At the centre of this binding site is a glycine, just past the end of a helix, where the lack of a side chain leaves the backbone open to a partner. It belongs to our target, a DsrE/DsrF/TusD sulfur relay family protein from Flavobacterium, and facing it is an 89-residue minibinder.

Target sequence: MKILIILNDAPYANEKSYNGLRTGIQLLNQVKDIQISYFLFSDSIGSIIQNQKPSATKYNAGELIEELISKGASIKICKSCMEARGNINKIEGVEISNMAEYSNLIINADKIITF

Starting binder: GYNPMEQEGSKLYLSLKDMRRYAKRFKKNKGKKSFSKKQVKKAIRKIAKKEGGTVREKSKDTLVVEFKSVTRSDAFKFLRATRKELLKQ

Predicted starting complex, target first:
Amino acid sequence: MKILIILNDAPYANEKSYNGLRTGIQLLNQVKDIQISYFLFSDSIGSIIQNQKPSATKYNAGELIEELISKGASIKICKSCMEARGNINKIEGVEISNMAEYSNLIINADKIITF
Amino acid sequence: GYNPMEQEGSKLYLSLKDMRRYAKRFKKNKGKKSFSKKQVKKAIRKIAKKEGGTVREKSKDTLVVEFKSVTRSDAFKFLRATRKELLKQ
Repeated sequence: MKILIILNDAPYANEKSYNGLRTGIQLLNQVKDIQISYFLFSDSIGSIIQNQKPSATKYNAGELIEELISKGASIKICKSCMEARGNINKIEGVEISNMAEYSNLIINADKIITF
Repeated sequence: GYNPMEQEGSKLYLSLKDMRRYAKRFKKNKGKKSFSKKQVKKAIRKIAKKEGGTVREKSKDTLVVEFKSVTRSDAFKFLRATRKELLKQ
């Protein structure tokens, strides 16, 4: 089963990205032979910055991204969204992507979940 | 999916099989052979020695690295360091 998870929101302004990230982790832990792909738009690319040290929150989005990658999830980010926000040091294993790849992820997904 | 590392308190449970799968994602030359279990053990032991962890074999496929204390952030730092060491081989 192929699941596409779309993230739109910055990680620490609300819990939408947190819920999206922990959903993929839970599916990978619970479901055998599942394929999880993420596509990150807009401010959600804040989750893939290296060396995050949030002081006021109970979670670290960067650690959740690293856990997802370590468990075989695909993490792709919107190129134009990243460029609009300047150069950032992304977590290793995160891939810079585009609308063509996003469209293929949509077509090939069995389920699409937007956060 | 796969799972190279589980943390239980100060203990990290490392799967040799899944560490190979995880590290393979970061190889630039995909035509090269997969890492051997011996290479994975060597990388784990080297990083554990450097970071002050004690290594034991739990099973044919699982090594346990125990620290006096380890945060979740330190655990992912260990995982990354082990992956990078393995990629040098």

That glycine is the target's Gly72. The helix before it presents Glu63, Glu66, Glu67, Ile69, Ser70 and Lys71, and a neighbouring loop adds Glu92 and Gly93. The structures here are all modelled, so read every effect on binding as a prediction. Replacements are always in the binder, and each design is built on and compared with the current lead, initially the starting binder.

Q: In helix 1, the binder's Arg25 hydrogen-bonds to the backbone of the target's Ile69 and Ala73 and lies against Gly72, while the binder's Phe26 rests on Ile69, Glu92 and Gly93. Is binding lost with R25K and F26Y?

A: Yes, predicted binding declines sharply, and no reliable bound structure emerges. Both replacements look mild, but lysine lacks arginine's fan of hydrogen-bond donors, and tyrosine adds a hydroxyl that may not fit. Either could be responsible.

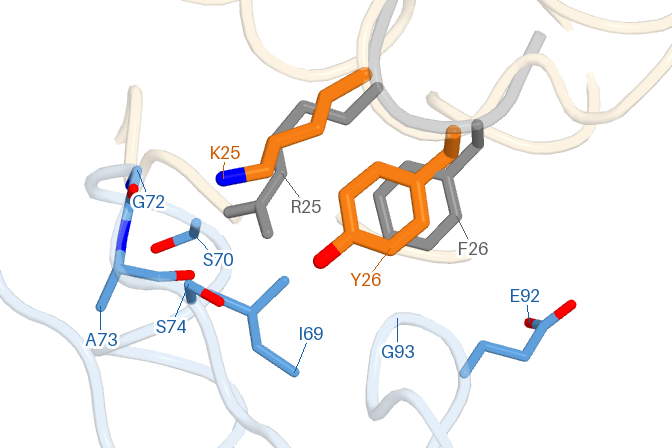
F26Y and R25K overlaid on the earlier pose near the target's Ile69, Gly72 and Glu92, with old side chains gray, new ones orange and target residues blue. In every panel, a dashed line is a polar contact in that particular model; only those that persist from model to model count as bonds in the text.

Q: Pro4, in the binder's opening loop, touches the target's Ser70, and the binder's Arg25 holds the backbone just beyond the target helix. Are P4Y and R25A deleterious to binding?

A: Yes, severely so in the prediction, which leaves the binder's position uncertain. Alanine has no side-chain donors for that backbone, and tyrosine is bulkier than proline and less constraining to the loop.

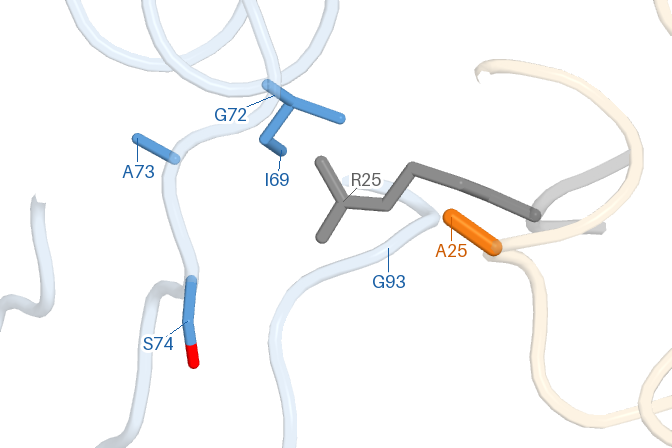
R25A beside the target's Ile69, Gly72 and Ala73.

Q: The binder's Tyr2 covers the target's Ser70, Lys71 and Gly72, sharing a backbone hydrogen bond with Lys71. Its Pro4 meets Ser70, and its Arg72, in helix 3, forms a salt bridge with the target's Glu67. Do Y2W, P4Y and R72Y leave affinity intact?

A: No, computed affinity drops steeply, with no convincing complex. Two enlarged side chains may crowd the opening loop, though the salt bridge is given up at the same time.

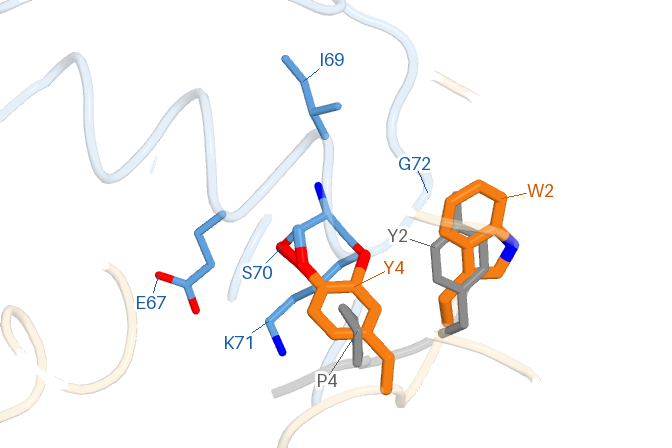
Y2W and P4Y near the target's Ser70, Lys71 and Gly72.

Q: The binder's Arg72 pairs with the target's Glu67, and one turn along, its Phe76 lies across the target's Glu63, Glu66 and Glu67. How do R72W and F76L look for binding?

A: Promising: predicted binding improves, and this design becomes the current lead. Trp72 both packs against and hydrogen-bonds to the target's Glu67, while Leu76 keeps Glu63 and Glu67 but lets go of Glu66. Elsewhere, the binder's Gly1 gains a backbone hydrogen bond to the target's Ile34, and its Tyr22 reaches Ile69.

Glutamates have carbon stems that nonpolar groups can rest on, and moving the bulk from position 76 to 72 may seat the binder better against them. The credit belongs to the pair.

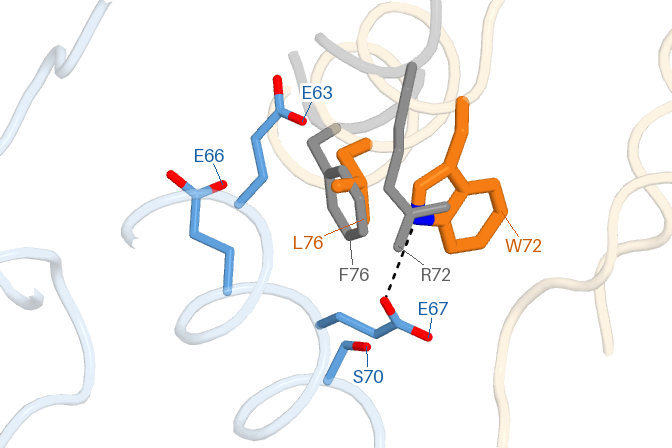
F76L and R72W against the target's Glu63, Glu66 and Glu67.

Q: Lys17 and Arg20, in the binder's helix 1, make no lasting contact with the target. Relative to the current lead, would K17E and R20Q be expected to raise or lower binding?

A: Neither; they would likely leave it about unchanged. The new residues also stay clear of the target, which probably explains why the shift in charge matters so little. The current lead stays.

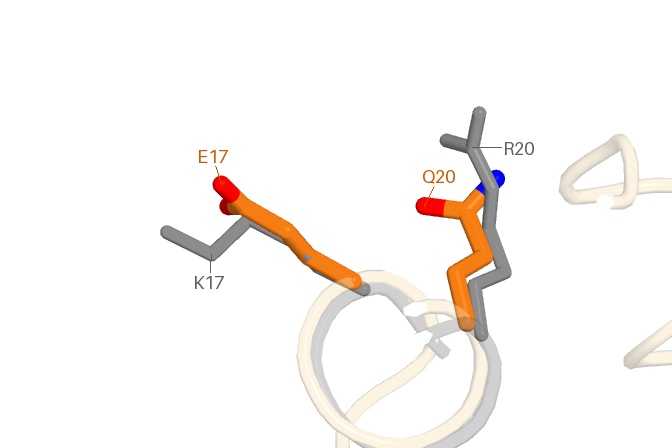
K17E and R20Q, with no target residue close enough to draw.

Q: The binder's Tyr2 spans the target's Ser70 to Gly72, and its Tyr22, in helix 1, sits on Ile69 and Ser70. Is binding lost with Y2A and Y22M?

A: Yes, modelled binding falls a long way, and the binder finds no settled position. Two rings leave the end of the target helix together, and a methyl group and a flexible chain probably cannot cover the same surface.

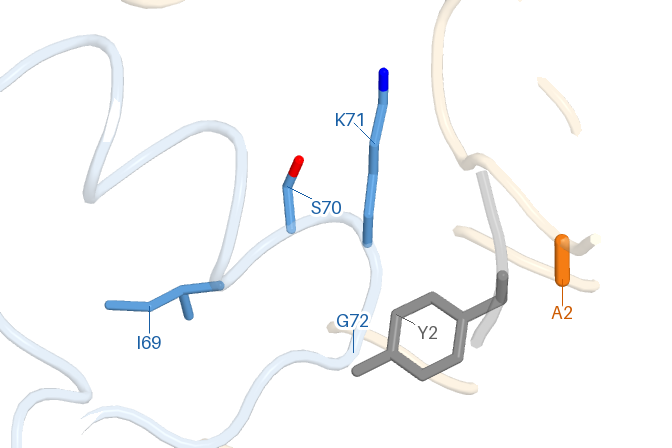
Y2A overlaid on the earlier pose by the target's Ser70, Lys71 and Gly72.

Q: The binder's Lys27, in a loop, and Ala81, in helix 3, have no steady hold on the target, whereas its Lys84 forms a salt bridge with the target's Glu92. Are K27L, A81E and K84R deleterious to binding?

A: No, they are predicted to be advantageous, and all three join the current lead. Arg84 keeps the bridge to the target's Glu92, Leu27 and Glu81 stay off the interface, and the binder's Trp72 loses its hydrogen bond to Glu67. These contacts do not really explain the gain. Arginine's broad charged tip may suit the carboxylate better, or the other two replacements may help indirectly.

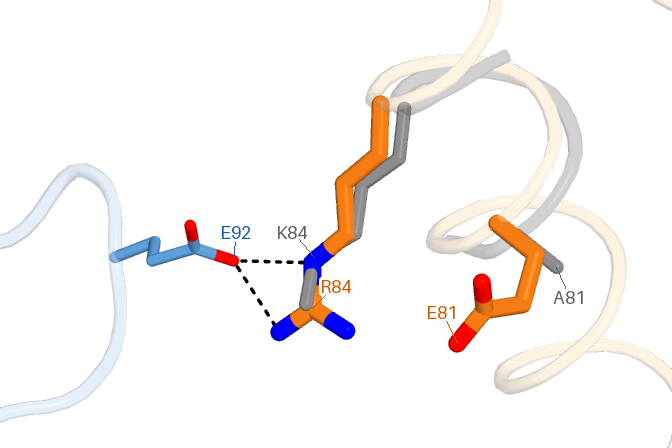
K84R and A81E, shown with the target's Glu92.

Q: The binder's Pro4 touches the target's Ser70, its Phe26 sits between Ile69 and the Glu92 loop, and its Leu79, in helix 3, only grazes Ser70. Do P4A, F26M and L79P leave affinity intact?

A: No, expected affinity drops heavily, and the bound arrangement is unresolved. Proline cannot donate the backbone hydrogen bond a helix needs, so it may distort helix 3. Losing the rings at positions 4 and 26 could also contribute.

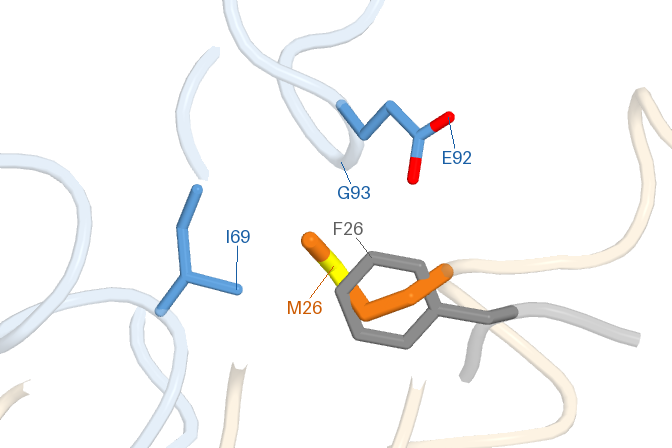
F26M near the target's Ile69, Glu92 and Gly93.

Q: In the binder's opening loop, Asn3 leans on the target's Lys71 and Pro4 on its Ser70. How do N3D and P4I look for binding?

A: Poor; predicted binding deteriorates greatly, although a complex still forms in the model. Ile4 keeps touching the target's Ser70, but Asp3 loses Lys71 despite their opposite charges. The binder's Trp72 regains its hydrogen bond to the target's Glu67 and its Arg80 packs against Glu66, without making up the difference. Perhaps the loop depends on a shape that asparagine and proline help set.

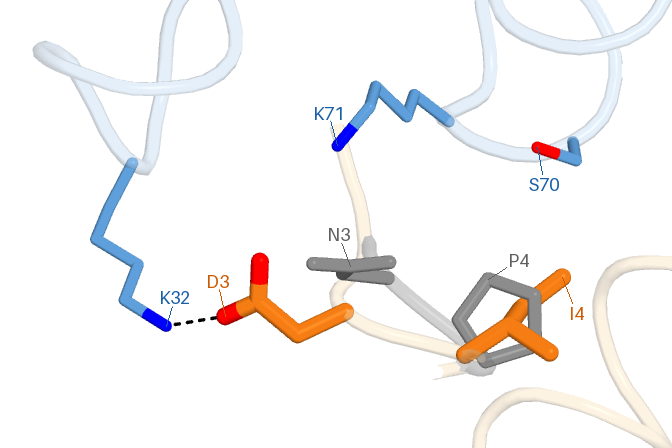
P4I and N3D by the target's Lys32, Ser70 and Lys71.

Q: In the current lead, Arg25 hydrogen-bonds to the backbone of the target's Ile69, Gly72 and Ala73, while Arg83 and Arg84 both pair with the target's Glu92, Arg83 also packing against it. Would R25V, R83K and R84K be expected to raise or lower binding?

A: Lower it, most likely. Val25 and Lys84 have no steady target contact, and Lys83 keeps the salt bridge without the packing. The lost backbone bonds and the thinner hold on Glu92 are both plausible causes. The binder still docks, so Arg25 seems not to be strictly required for that.

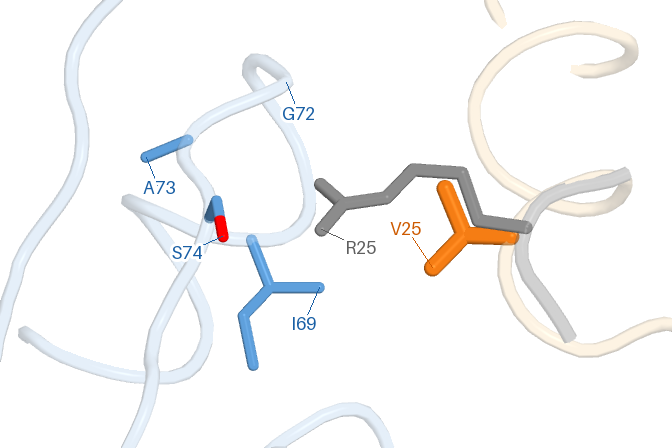
R25V opposite the target's Ile69, Gly72 and Ala73.

Q: The binder's own Glu66, in strand 4, and Thr82, in helix 3, do not consistently touch the target. Is binding lost with E66T and T82S?

A: No, it is more or less preserved in the prediction. Thr66 and Ser82 likewise stay out of contact, so the interface probably sees little difference. Neither is carried forward.

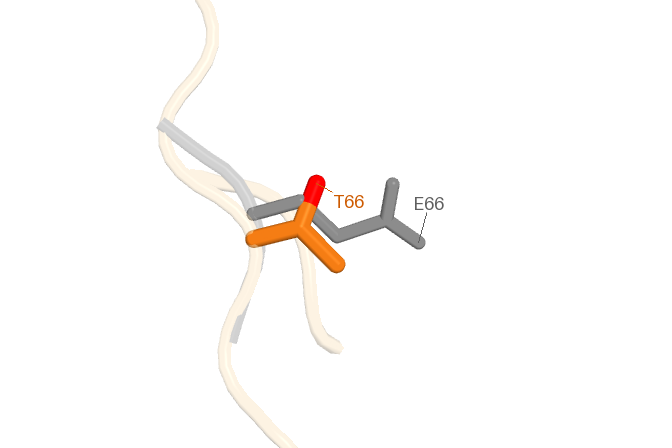
The binder's E66T, with no target residue near enough to show.

Q: Along the binder's helix 3, Arg80 forms a salt bridge with the target's Glu66, and Arg83 and Arg84 do so with its Glu92. Are R80E, R83F and R84K deleterious to binding?

A: Yes, strongly deleterious as computed, with no trustworthy docking. Glutamate at position 80 would face a like charge, and phenylalanine at 83 cannot make a salt bridge. Eroding the positive face that meets these acids is the likely problem.

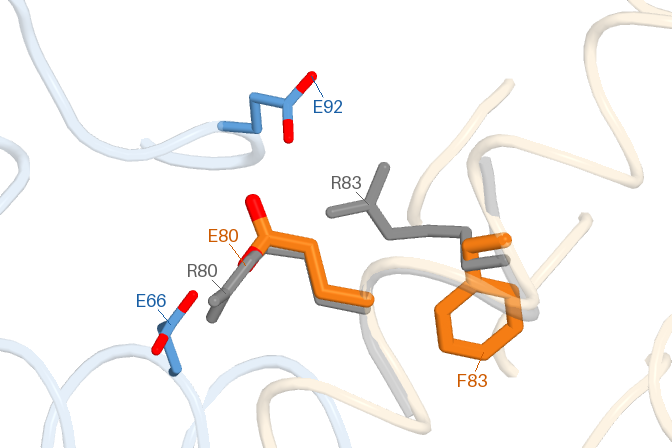
R80E and R83F overlaid on the earlier pose near the target's Glu66 and Glu92.

Q: The binder's Tyr2 lies over the target's Ser70 to Gly72, and its Phe26 over Ile69, Glu92 and Gly93. Do Y2F and F26K leave affinity intact?

A: No, predicted affinity plunges, and the binder cannot be placed with confidence. Y2F removes only a hydroxyl, whereas F26K puts a flexible, charged chain where a ring met the nonpolar Ile69. The latter is the stronger suspect, though neither appears alone.

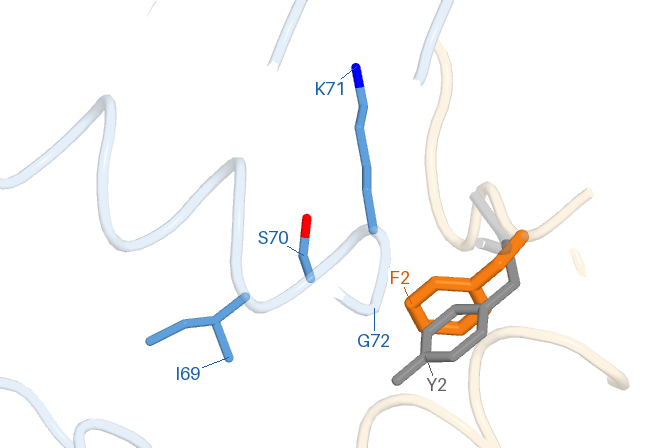
Y2F overlaid on the earlier pose at the target's Ser70, Lys71 and Gly72.

Q: The binder's Asn3 contacts the target's Lys71, and its Leu79 just brushes Ser70. How do N3S and L79Y look for binding?

A: Very poor; modelled binding deteriorates until no clear pose remains. Serine may be too short to stand in for asparagine, and tyrosine may need more room than position 79 offers. A light contact need not mean spare space.

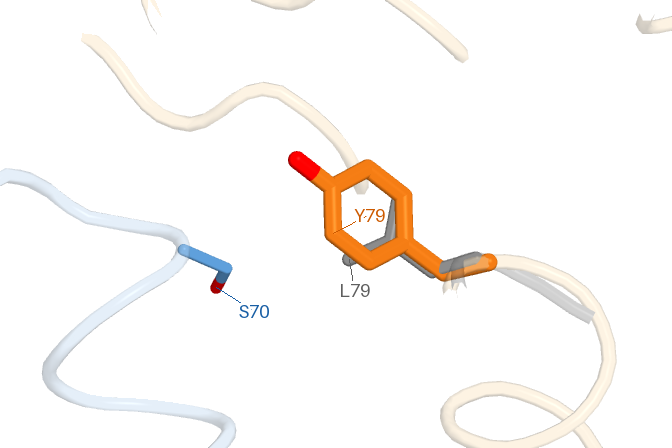
L79Y overlaid on the earlier pose next to the target's Ser70.

Q: The binder's Tyr22 and Phe26, a turn apart, both press on the target's Ile69, with Tyr22 also on Ser70 and Phe26 on Glu92 and Gly93. Would Y22R and F26M be expected to raise or lower binding?

A: Lower it, most likely by a lot, and the modelled complex is unreliable. Two flat rings give way to flexible chains, one of them charged, which probably leaves Ile69 poorly covered.

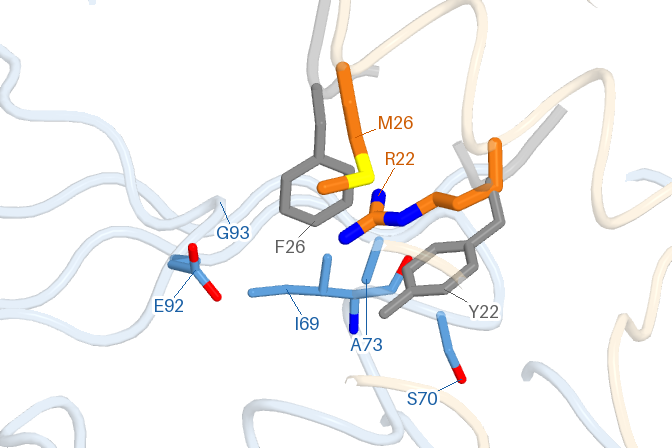
Y22R and F26M overlaid on the earlier pose around the target's Ile69, Ser70 and Glu92.

Q: The binder's Gly1 shares a backbone hydrogen bond with the target's Ile34, its Tyr2 covers Ser70 to Gly72, and its Phe26 bridges Ile69 and the Glu92 loop. Is binding lost with G1V, Y2H and F26H?

A: Yes, predicted binding declines drastically, leaving no dependable bound structure. Histidine is smaller and more polar than either ring it replaces, and valine may restrict the backbone near the target's Ile34.

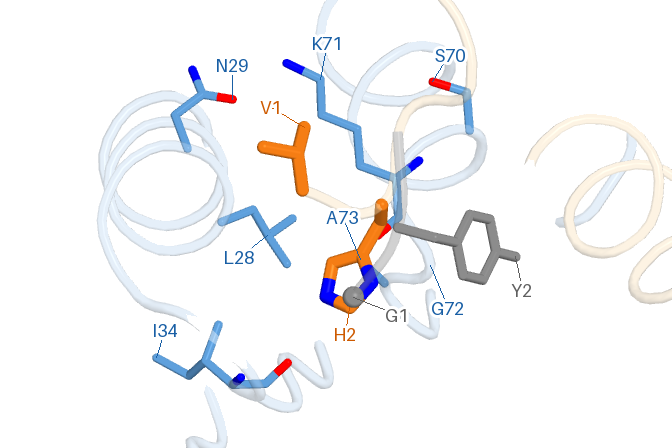
Y2H and G1V overlaid on the earlier pose near the target's Ile34, Lys71 and Gly72.

The best design overall carries R72W and F76L together with K27L, A81E and K84R. It is predicted to bind far better than the starting binder, with a confidently modelled interface.

Final binder: GYNPMEQEGSKLYLSLKDMRRYAKRFLKNKGKKSFSKKQVKKAIRKIAKKEGGTVREKSKDTLVVEFKSVTWSDALKFLRETRRELLKQ

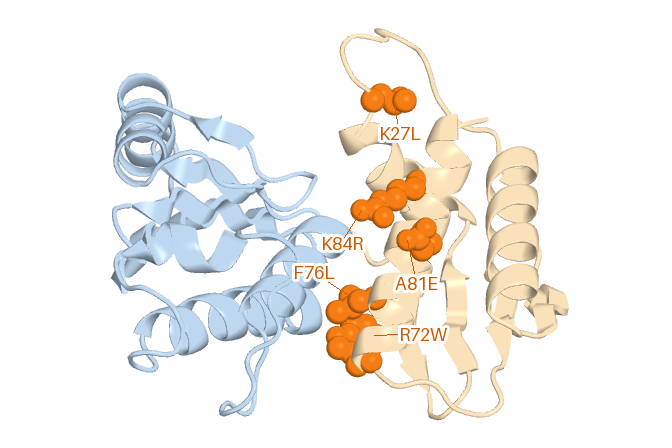
The whole final complex, with the target pale blue, the binder pale orange and side chains that differ from the start as orange spheres.

So what does this target want? Around the end of its helix, the predictions favor the binder's Tyr2, Tyr22 and Phe26 as aromatic cover, with Arg25 donating hydrogen bonds to the backbone of the target's Ile69, Gly72 and Ala73. They also favor keeping the binder's Gly1, Asn3 and Pro4, in the loop that runs past the target's Ile34, Lys71 and Ser70.

On the acidic side, they favor mixed chemistry from helix 3: Trp72 and Leu76 packed on the target's Glu67, Leu76 and the hydrogen-bonding Ser73 at Glu63, Arg80 paired with Glu66, and Arg83 and Arg84 with Glu92.

They argue against reshaping the opening loop, swapping out the binder's rings at 2, 22 and 26, putting proline or tyrosine at 79, and stripping positive charge from 80 and 83. Because replacements always come in groups here, those warnings are firmer for the combinations than for any single position.